# Mutating a minibinder against a response regulator receiver domain

The target is a response regulator receiver domain-containing protein from Hyphomicrobiales.

Target sequence, possibly a single domain: MKSPILIVEDDTAVRDSLRMVLEIYGYAVEVFASGEALLTYKNLGGSRCVILDVNLPGASGLETLARMHAEKIAIPAIVVSGRANRDARAQAEKLKALAFFDKPIDIDALLTTLHALGT

Starting binder: SGEEEERFRELAEMLAEIYSVGTEVAKKSTEIPDIPEMRRLQKEFDKLAKKLKKMLMKAKTLEQLDKVEAGLGELLDILGQMKDVIMNA

Backbone model:
Amino acid sequence: MKSPILIVEDDTAVRDSLRMVLEIYGYAVEVFASGEALLTYKNLGGSRCVILDVNLPGASGLETLARMHAEKIAIPAIVVSGRANRDARAQAEKLKALAFFDKPIDIDALLTTLHALGT
Amino acid sequence: SGEEEERFRELAEMLAEIYSVGTEVAKKSTEIPDIPEMRRLQKEFDKLAKKLKKMLMKAKTLEQLDKVEAGLGELLDILGQMKDVIMNA
């Protein structure tokens, strides 16, 4: 039994493709279309890591990460943003994100980051 | 128009991300025995991705952009088949 990698991305095609590659590399994956859906996930605090797109319907990925901190949920977070966004990167660093990636995600770098966490 | 530009940007991001994943899946496939079906799927993936990029760059109407979006669905189907081959190898 493996603690899942959580993916929060509202674009179904992007979400599905990320899930597929992570599953090919042996990760358990759960996917969510919004921060609100993520925050209701019963095993959120027991999960391996969360990958959060900044641009989400409703609360942004950064607002979602801030809410996780307020609720004392301390799993590692990786933040992903379309186009270079220095404000989002700075906010992710302030919120102690494990990593920040611009889209399109460098999949090798993502896998390296996840591998460093262990299984 | 503004709507067409926004839709173009969304589709371009989707294509770039799916292509990036497809490249990594192809890289992973070199770690398993050479399977003719996997070679065929990789060729189909690359061919469709190139076609969609050309269609996207030439698109000027929402109808043309809708065709690109439909093609992205086909690209994901190929990616899923590649995943199945790798997972069953």

All structures and binding outcomes here are computed predictions, not measurements.

## S20V

S20, on the binder's first helix, hydrogen bonds to the backbone of target I105. With valine, the predicted effect is neutral, and the starting design remains the current lead. V20 gives up the bond and rests against target P104, possibly an even trade.

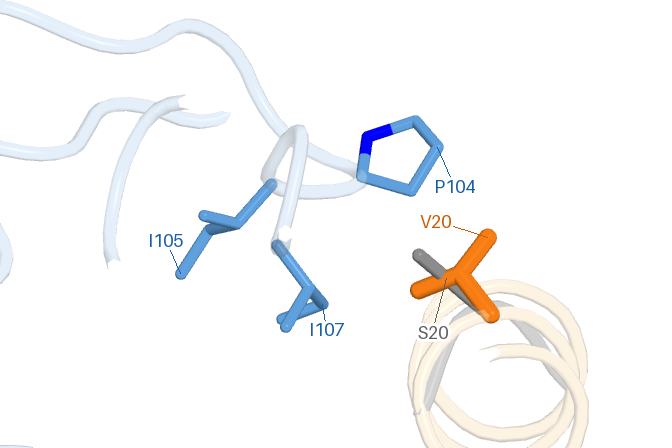
S20V beside target P104, I105 and I107, with the old side chain gray, the new one orange and target residues blue. Here and below, any dashes link polar atoms that lie close in one sampled model; the text follows the consensus of the predictions, so the two can differ.

## E24R

Binder E24 lies against target V21, Y25, I107 and L111, hydrogen bonding to Y25 near the like-charged D108. Arginine has a negative predicted effect. R24 keeps those contacts and adds a salt bridge to D108, so the contacts don't explain the setback.

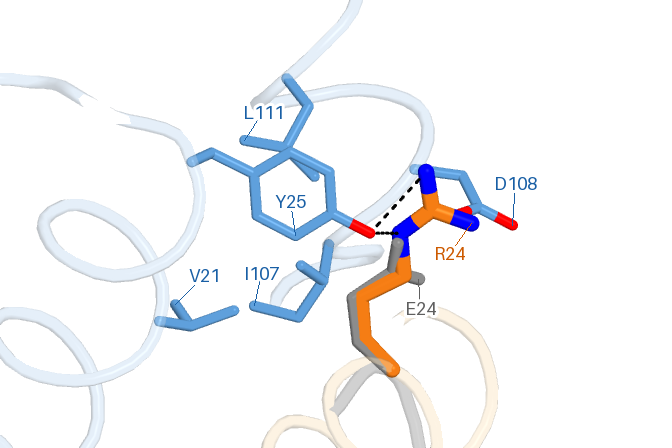
E24R among target V21, Y25, I107, D108 and L111.

## M14R

Earlier in helix 1, binder M14 touches target D11 and V14. The predicted effect of arginine here is positive, and this variant becomes the current lead. R14 contacts target A13 and forms a salt bridge with D11, whose negative charge probably favors it over uncharged methionine.

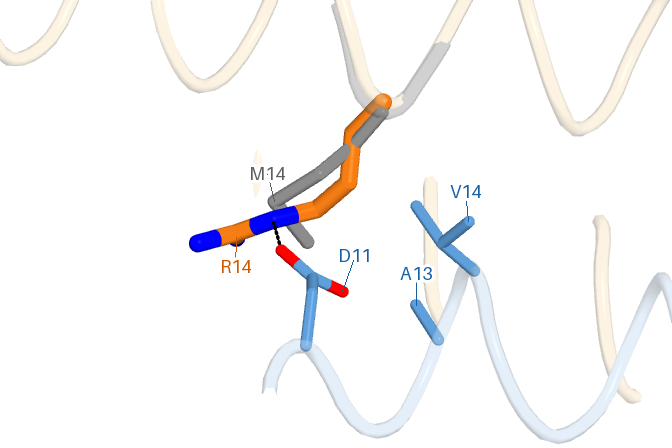
M14R beside target D11, A13 and V14.

## E13R+V25F+K27L+K28A

Binder E13 and K27 form salt bridges with target K103 and D108, respectively. Binder V25 and K28 touch target I24, and K28 also reaches target Y25. Mutating all four has a strongly negative predicted effect.

The binder docks differently: R13 grazes target D108, L27 grazes target T12, and F25 and A28 find no lasting partner. Losing the charge pairs may matter, but no one mutation can be blamed from this variant.

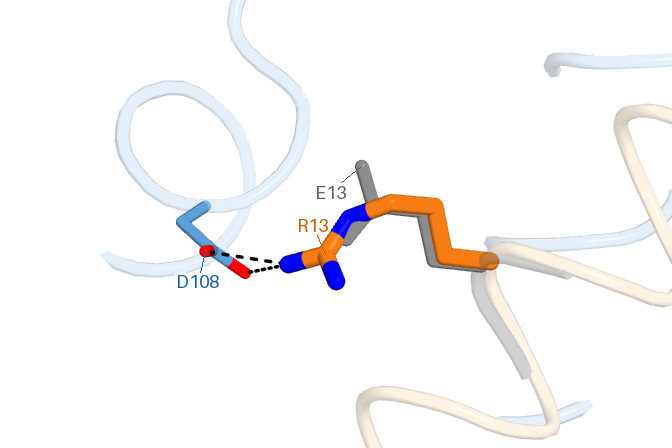
E13R near target D108, with the old binder overlaid on the new pose.

## L76A

On helix 3, binder L76 sits against target A13 and S17. Trimming it to alanine is strongly negative in the prediction. A76 loses steady contact and the binder shifts, suggesting that leucine's bulk helps seat this helix.

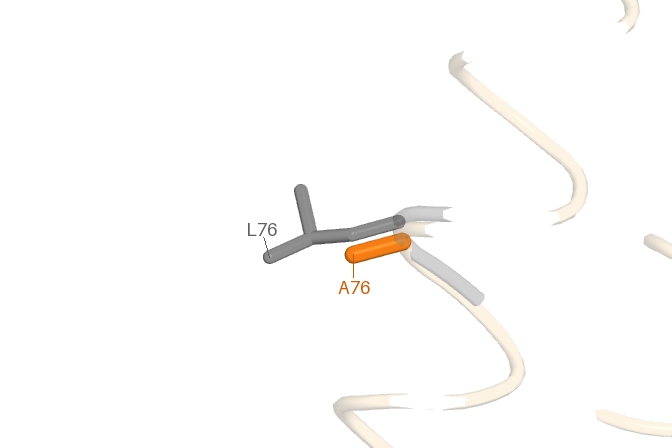
L76A, with the old binder overlaid on the new pose and no target residue close enough to draw.

## E13H

This variant replaces only binder E13, the salt bridge partner of target K103. The predicted effect is large and negative. In a rearranged complex, H13 meets target I107. Both variants that remove this acid change the pose, so its pairing with K103 may help orient the binder.

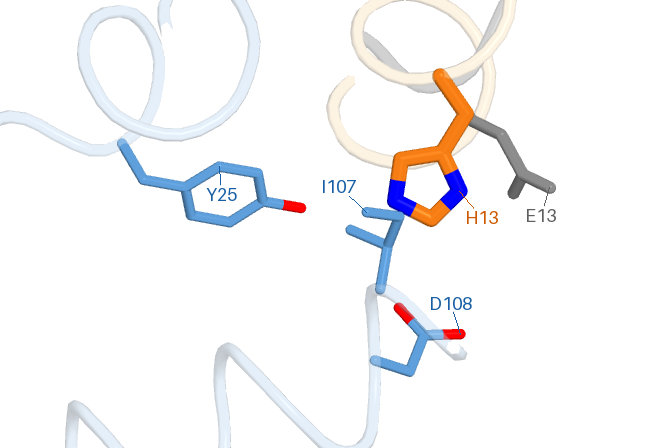
E13H near target Y25, I107 and D108, with the old binder overlaid on the new pose.

## R9K+A16M+V21A+E24P

Binder R9 sits near the like-charged target R83, and binder A16 touches target P104. The binder's V21 meets target S17, V21 and I107, while its E24 hydrogen bonds to target Y25. Together, the mutations have a strongly negative predicted effect.

No reliable binding arrangement emerges. Proline lacks the backbone NH that a helix needs and may disrupt helix 1, though the other mutations could contribute.

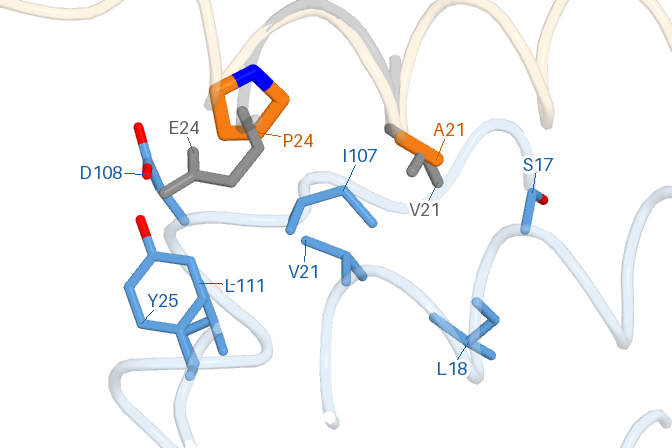
E24P and V21A overlaid on the earlier pose, near target S17, V21, Y25 and I107.

## R14L

The current lead's R14 touches target A13 and pairs with target D11. Swapping in leucine gives a negative predicted effect. L14 contacts target A13 and V14 but cannot form the salt bridge. Binder E13 also loses its bridge to target K103, and binder E17 its contacts with target V14 and the I105 backbone. With methionine and leucine both trailing arginine, charge seems to matter here.

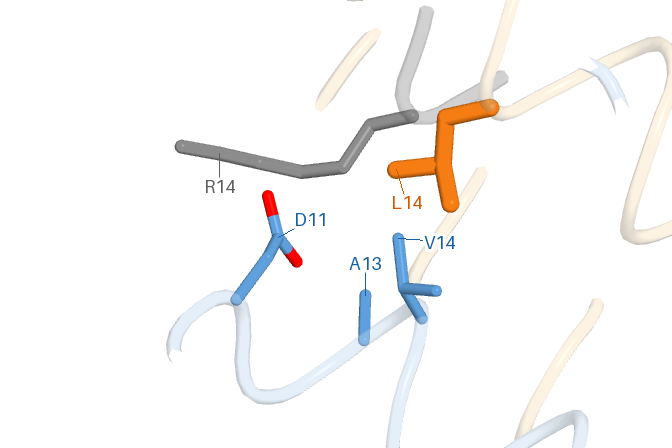
R14L beside target D11, A13 and V14.

## K83H

Binder K83, on helix 3, lies against target M20 and I24 and forms a salt bridge with target E23. Histidine's predicted effect is positive, so it joins M14R in the current lead. H83 still touches M20 and I24, and now hydrogen bonds to E23. Its ring may fit the nonpolar patch better while still satisfying the acid.

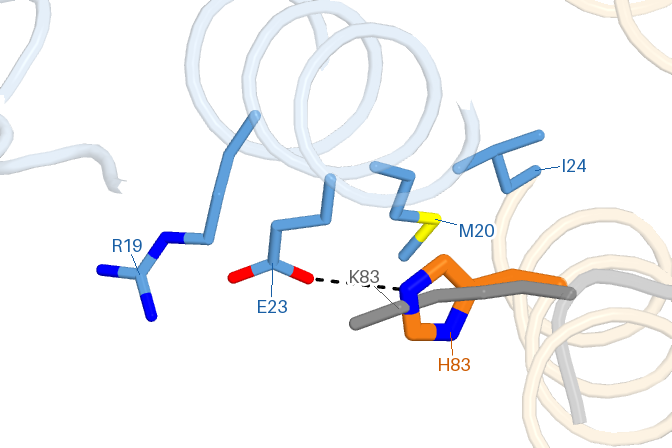
K83H beside target R19, M20, E23 and I24.

## E24Q

Glutamine removes the charge from binder E24, which hydrogen bonds to target Y25 near target D108. The effect is predicted to be negative. Q24 hydrogen bonds to Y25 and touches target I107, D108 and L111, but no longer target V21. That loss is at best a partial explanation, since arginine keeps the contact and also falls short.

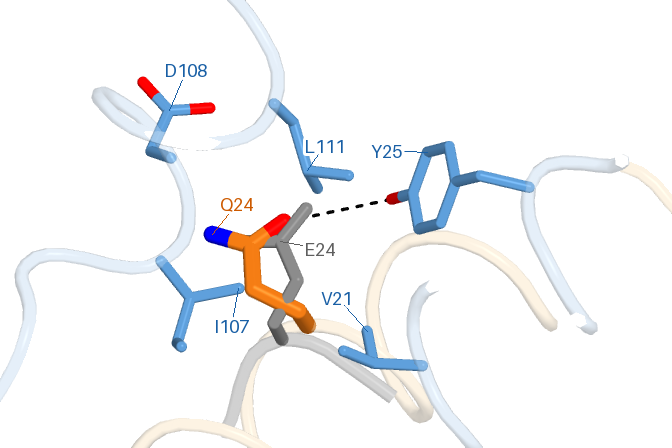
E24Q among target V21, Y25, I107, D108 and L111.

## I18E+E24Q+I35N+G73E

Binder I18 only brushes target A13 and S17, while binder E24 sits against target Y25. The binder's I35, in a loop, and G73, in helix 3, make no stable target contact. This combination has a large negative predicted effect.

The binder moves, putting Q24 against target A13 and leaving the other new residues without steady partners. A charge at position 18 could disturb nonpolar packing, but that mutation is not tested alone.

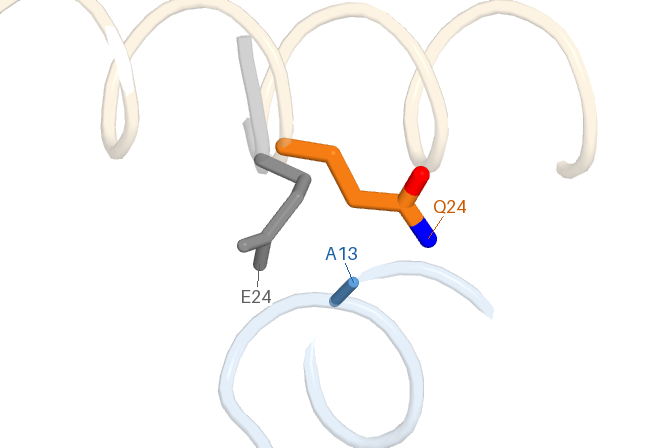
E24Q near target A13, with the old binder overlaid on the new pose.

## I86W

Near the end of helix 3, binder I86 leans on target I24. For tryptophan, the predicted effect is strongly negative. The binder can no longer be placed with confidence, perhaps because the large ring does not fit.

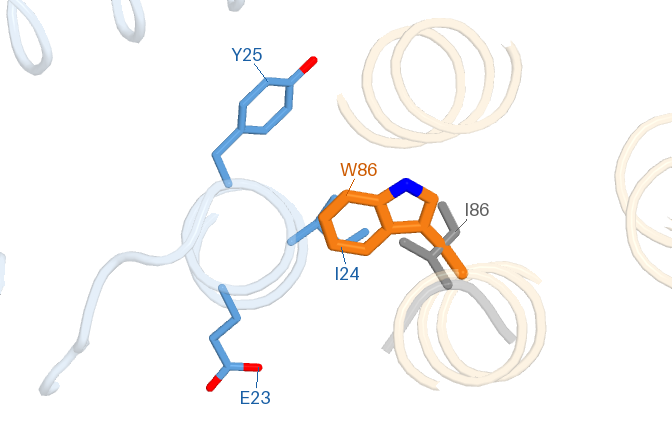
I86W overlaid on the earlier pose, near target E23, I24 and Y25.

## E17D

Binder E17 touches target V14, P104 and I105 and hydrogen bonds to the I105 backbone. Shortening it to aspartate has a negative predicted effect. D17 keeps that bond and touches target V14, K103 and P104, but loses its packing against I105. The shorter chain may reach the backbone less comfortably.

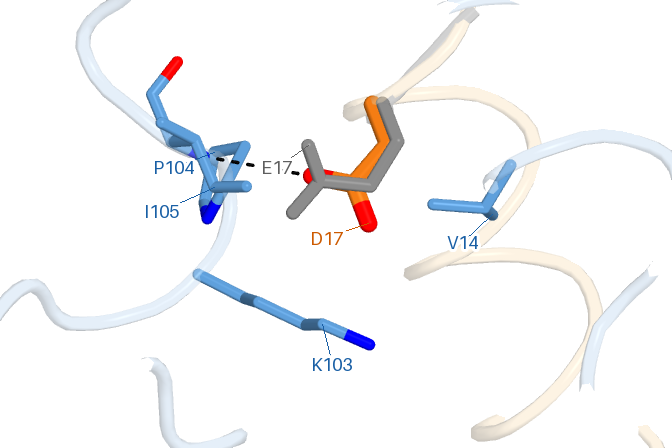
E17D beside target V14, K103, P104 and I105.

## K27M

Binder K27 forms a salt bridge with target D108, and methionine offers a similar shape without the charge. The prediction is strongly negative. The binder settles differently, with M27 against target T12. The earlier variant containing K27L also shifts, consistent with this bridge anchoring the pose.

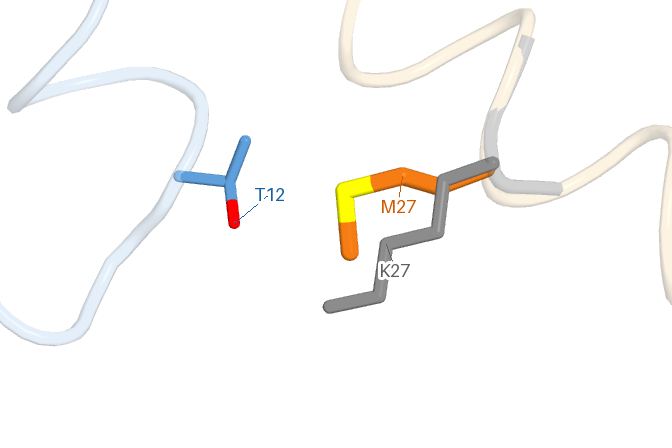
K27M near target T12, with the old binder overlaid on the new pose.

## L11F+I18L+S20V+E24Q

Binder L11 has no stable target contact, and binder I18 skims target A13 and S17. Binder S20 and E24 hydrogen bond to the target's I105 backbone and Y25, respectively. The combined predicted effect is positive, and all four mutations enter the current lead.

F11 stays off the target, L18 rests on target A13, and V20 meets target P104. Q24 keeps glutamate's packing, including target V21, and hydrogen bonds to target Y25 and D108. Elsewhere, binder V21 loses target I107, binder L76 loses target S17, and binder E13 nears the like-charged target D53.

Alone, S20V is neutral and E24Q negative. The gain may come from L11F, I18L or the mutations working together.

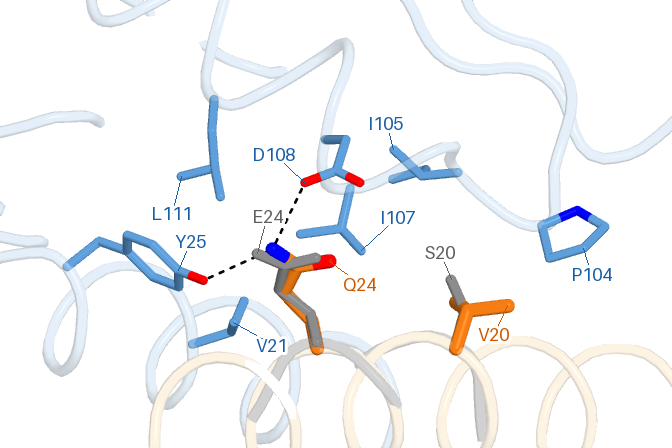
E24Q and S20V near target V21, Y25, P104, I107 and D108.

## K28Y

Binder K28 lies across target I24 and Y25. Tyrosine is neutral in the prediction, so the current lead keeps lysine. Y28 touches the same residues, suggesting that either side chain can cover this spot. Meanwhile, binder V21 regains target I107 and binder E13 moves away from target D53, but binder Q24 loses its hydrogen bond to target D108.

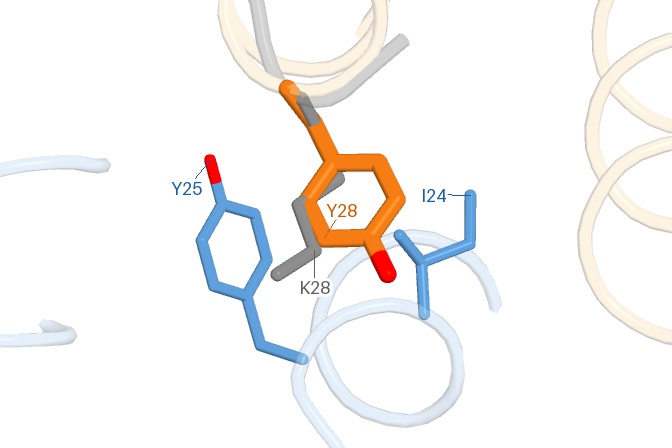
K28Y beside target I24 and Y25.

## The final design

The best design overall carries L11F+M14R+I18L+S20V+E24Q+K83H. Relative to the start, the predicted effect is strongly positive, and the interface is modelled with confidence.

Final binder: SGEEEERFREFAERLAELYVVGTQVAKKSTEIPDIPEMRRLQKEFDKLAKKLKKMLMKAKTLEQLDKVEAGLGELLDILGQMHDVIMNA

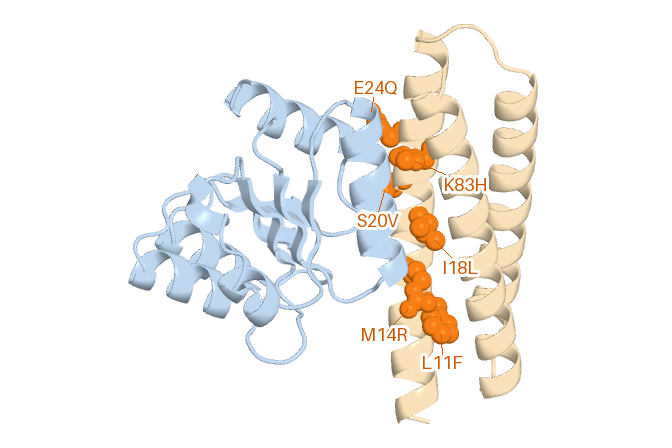
The final complex, with the target pale blue, the binder pale orange and side chains that differ from the start as orange spheres.

## What this target wants from a binder

Along binder helix 1, the predictions favor complementary charges: E13 for target K103, R14 for target D11 and K27 for target D108. At binder position 17, they prefer glutamate to aspartate for reaching the target's I105 backbone. Binder position 24 covers the patch around target Y25, where glutamate beats arginine or glutamine as single changes, and glutamine does well only alongside L11F+I18L+S20V. Binder position 20 accepts serine or valine, and 28 lysine or tyrosine.

On helix 3, the predictions favor medium-sized nonpolar side chains, L76 against target A13 and I86 against target I24, plus H83 spanning target M20, E23 and I24.

They disfavor removing the helix 1 salt bridges, shrinking L76 to alanine or enlarging I86 to tryptophan. Proline in helix 1 and an acid at binder position 18 also look risky, though each appears only in combination.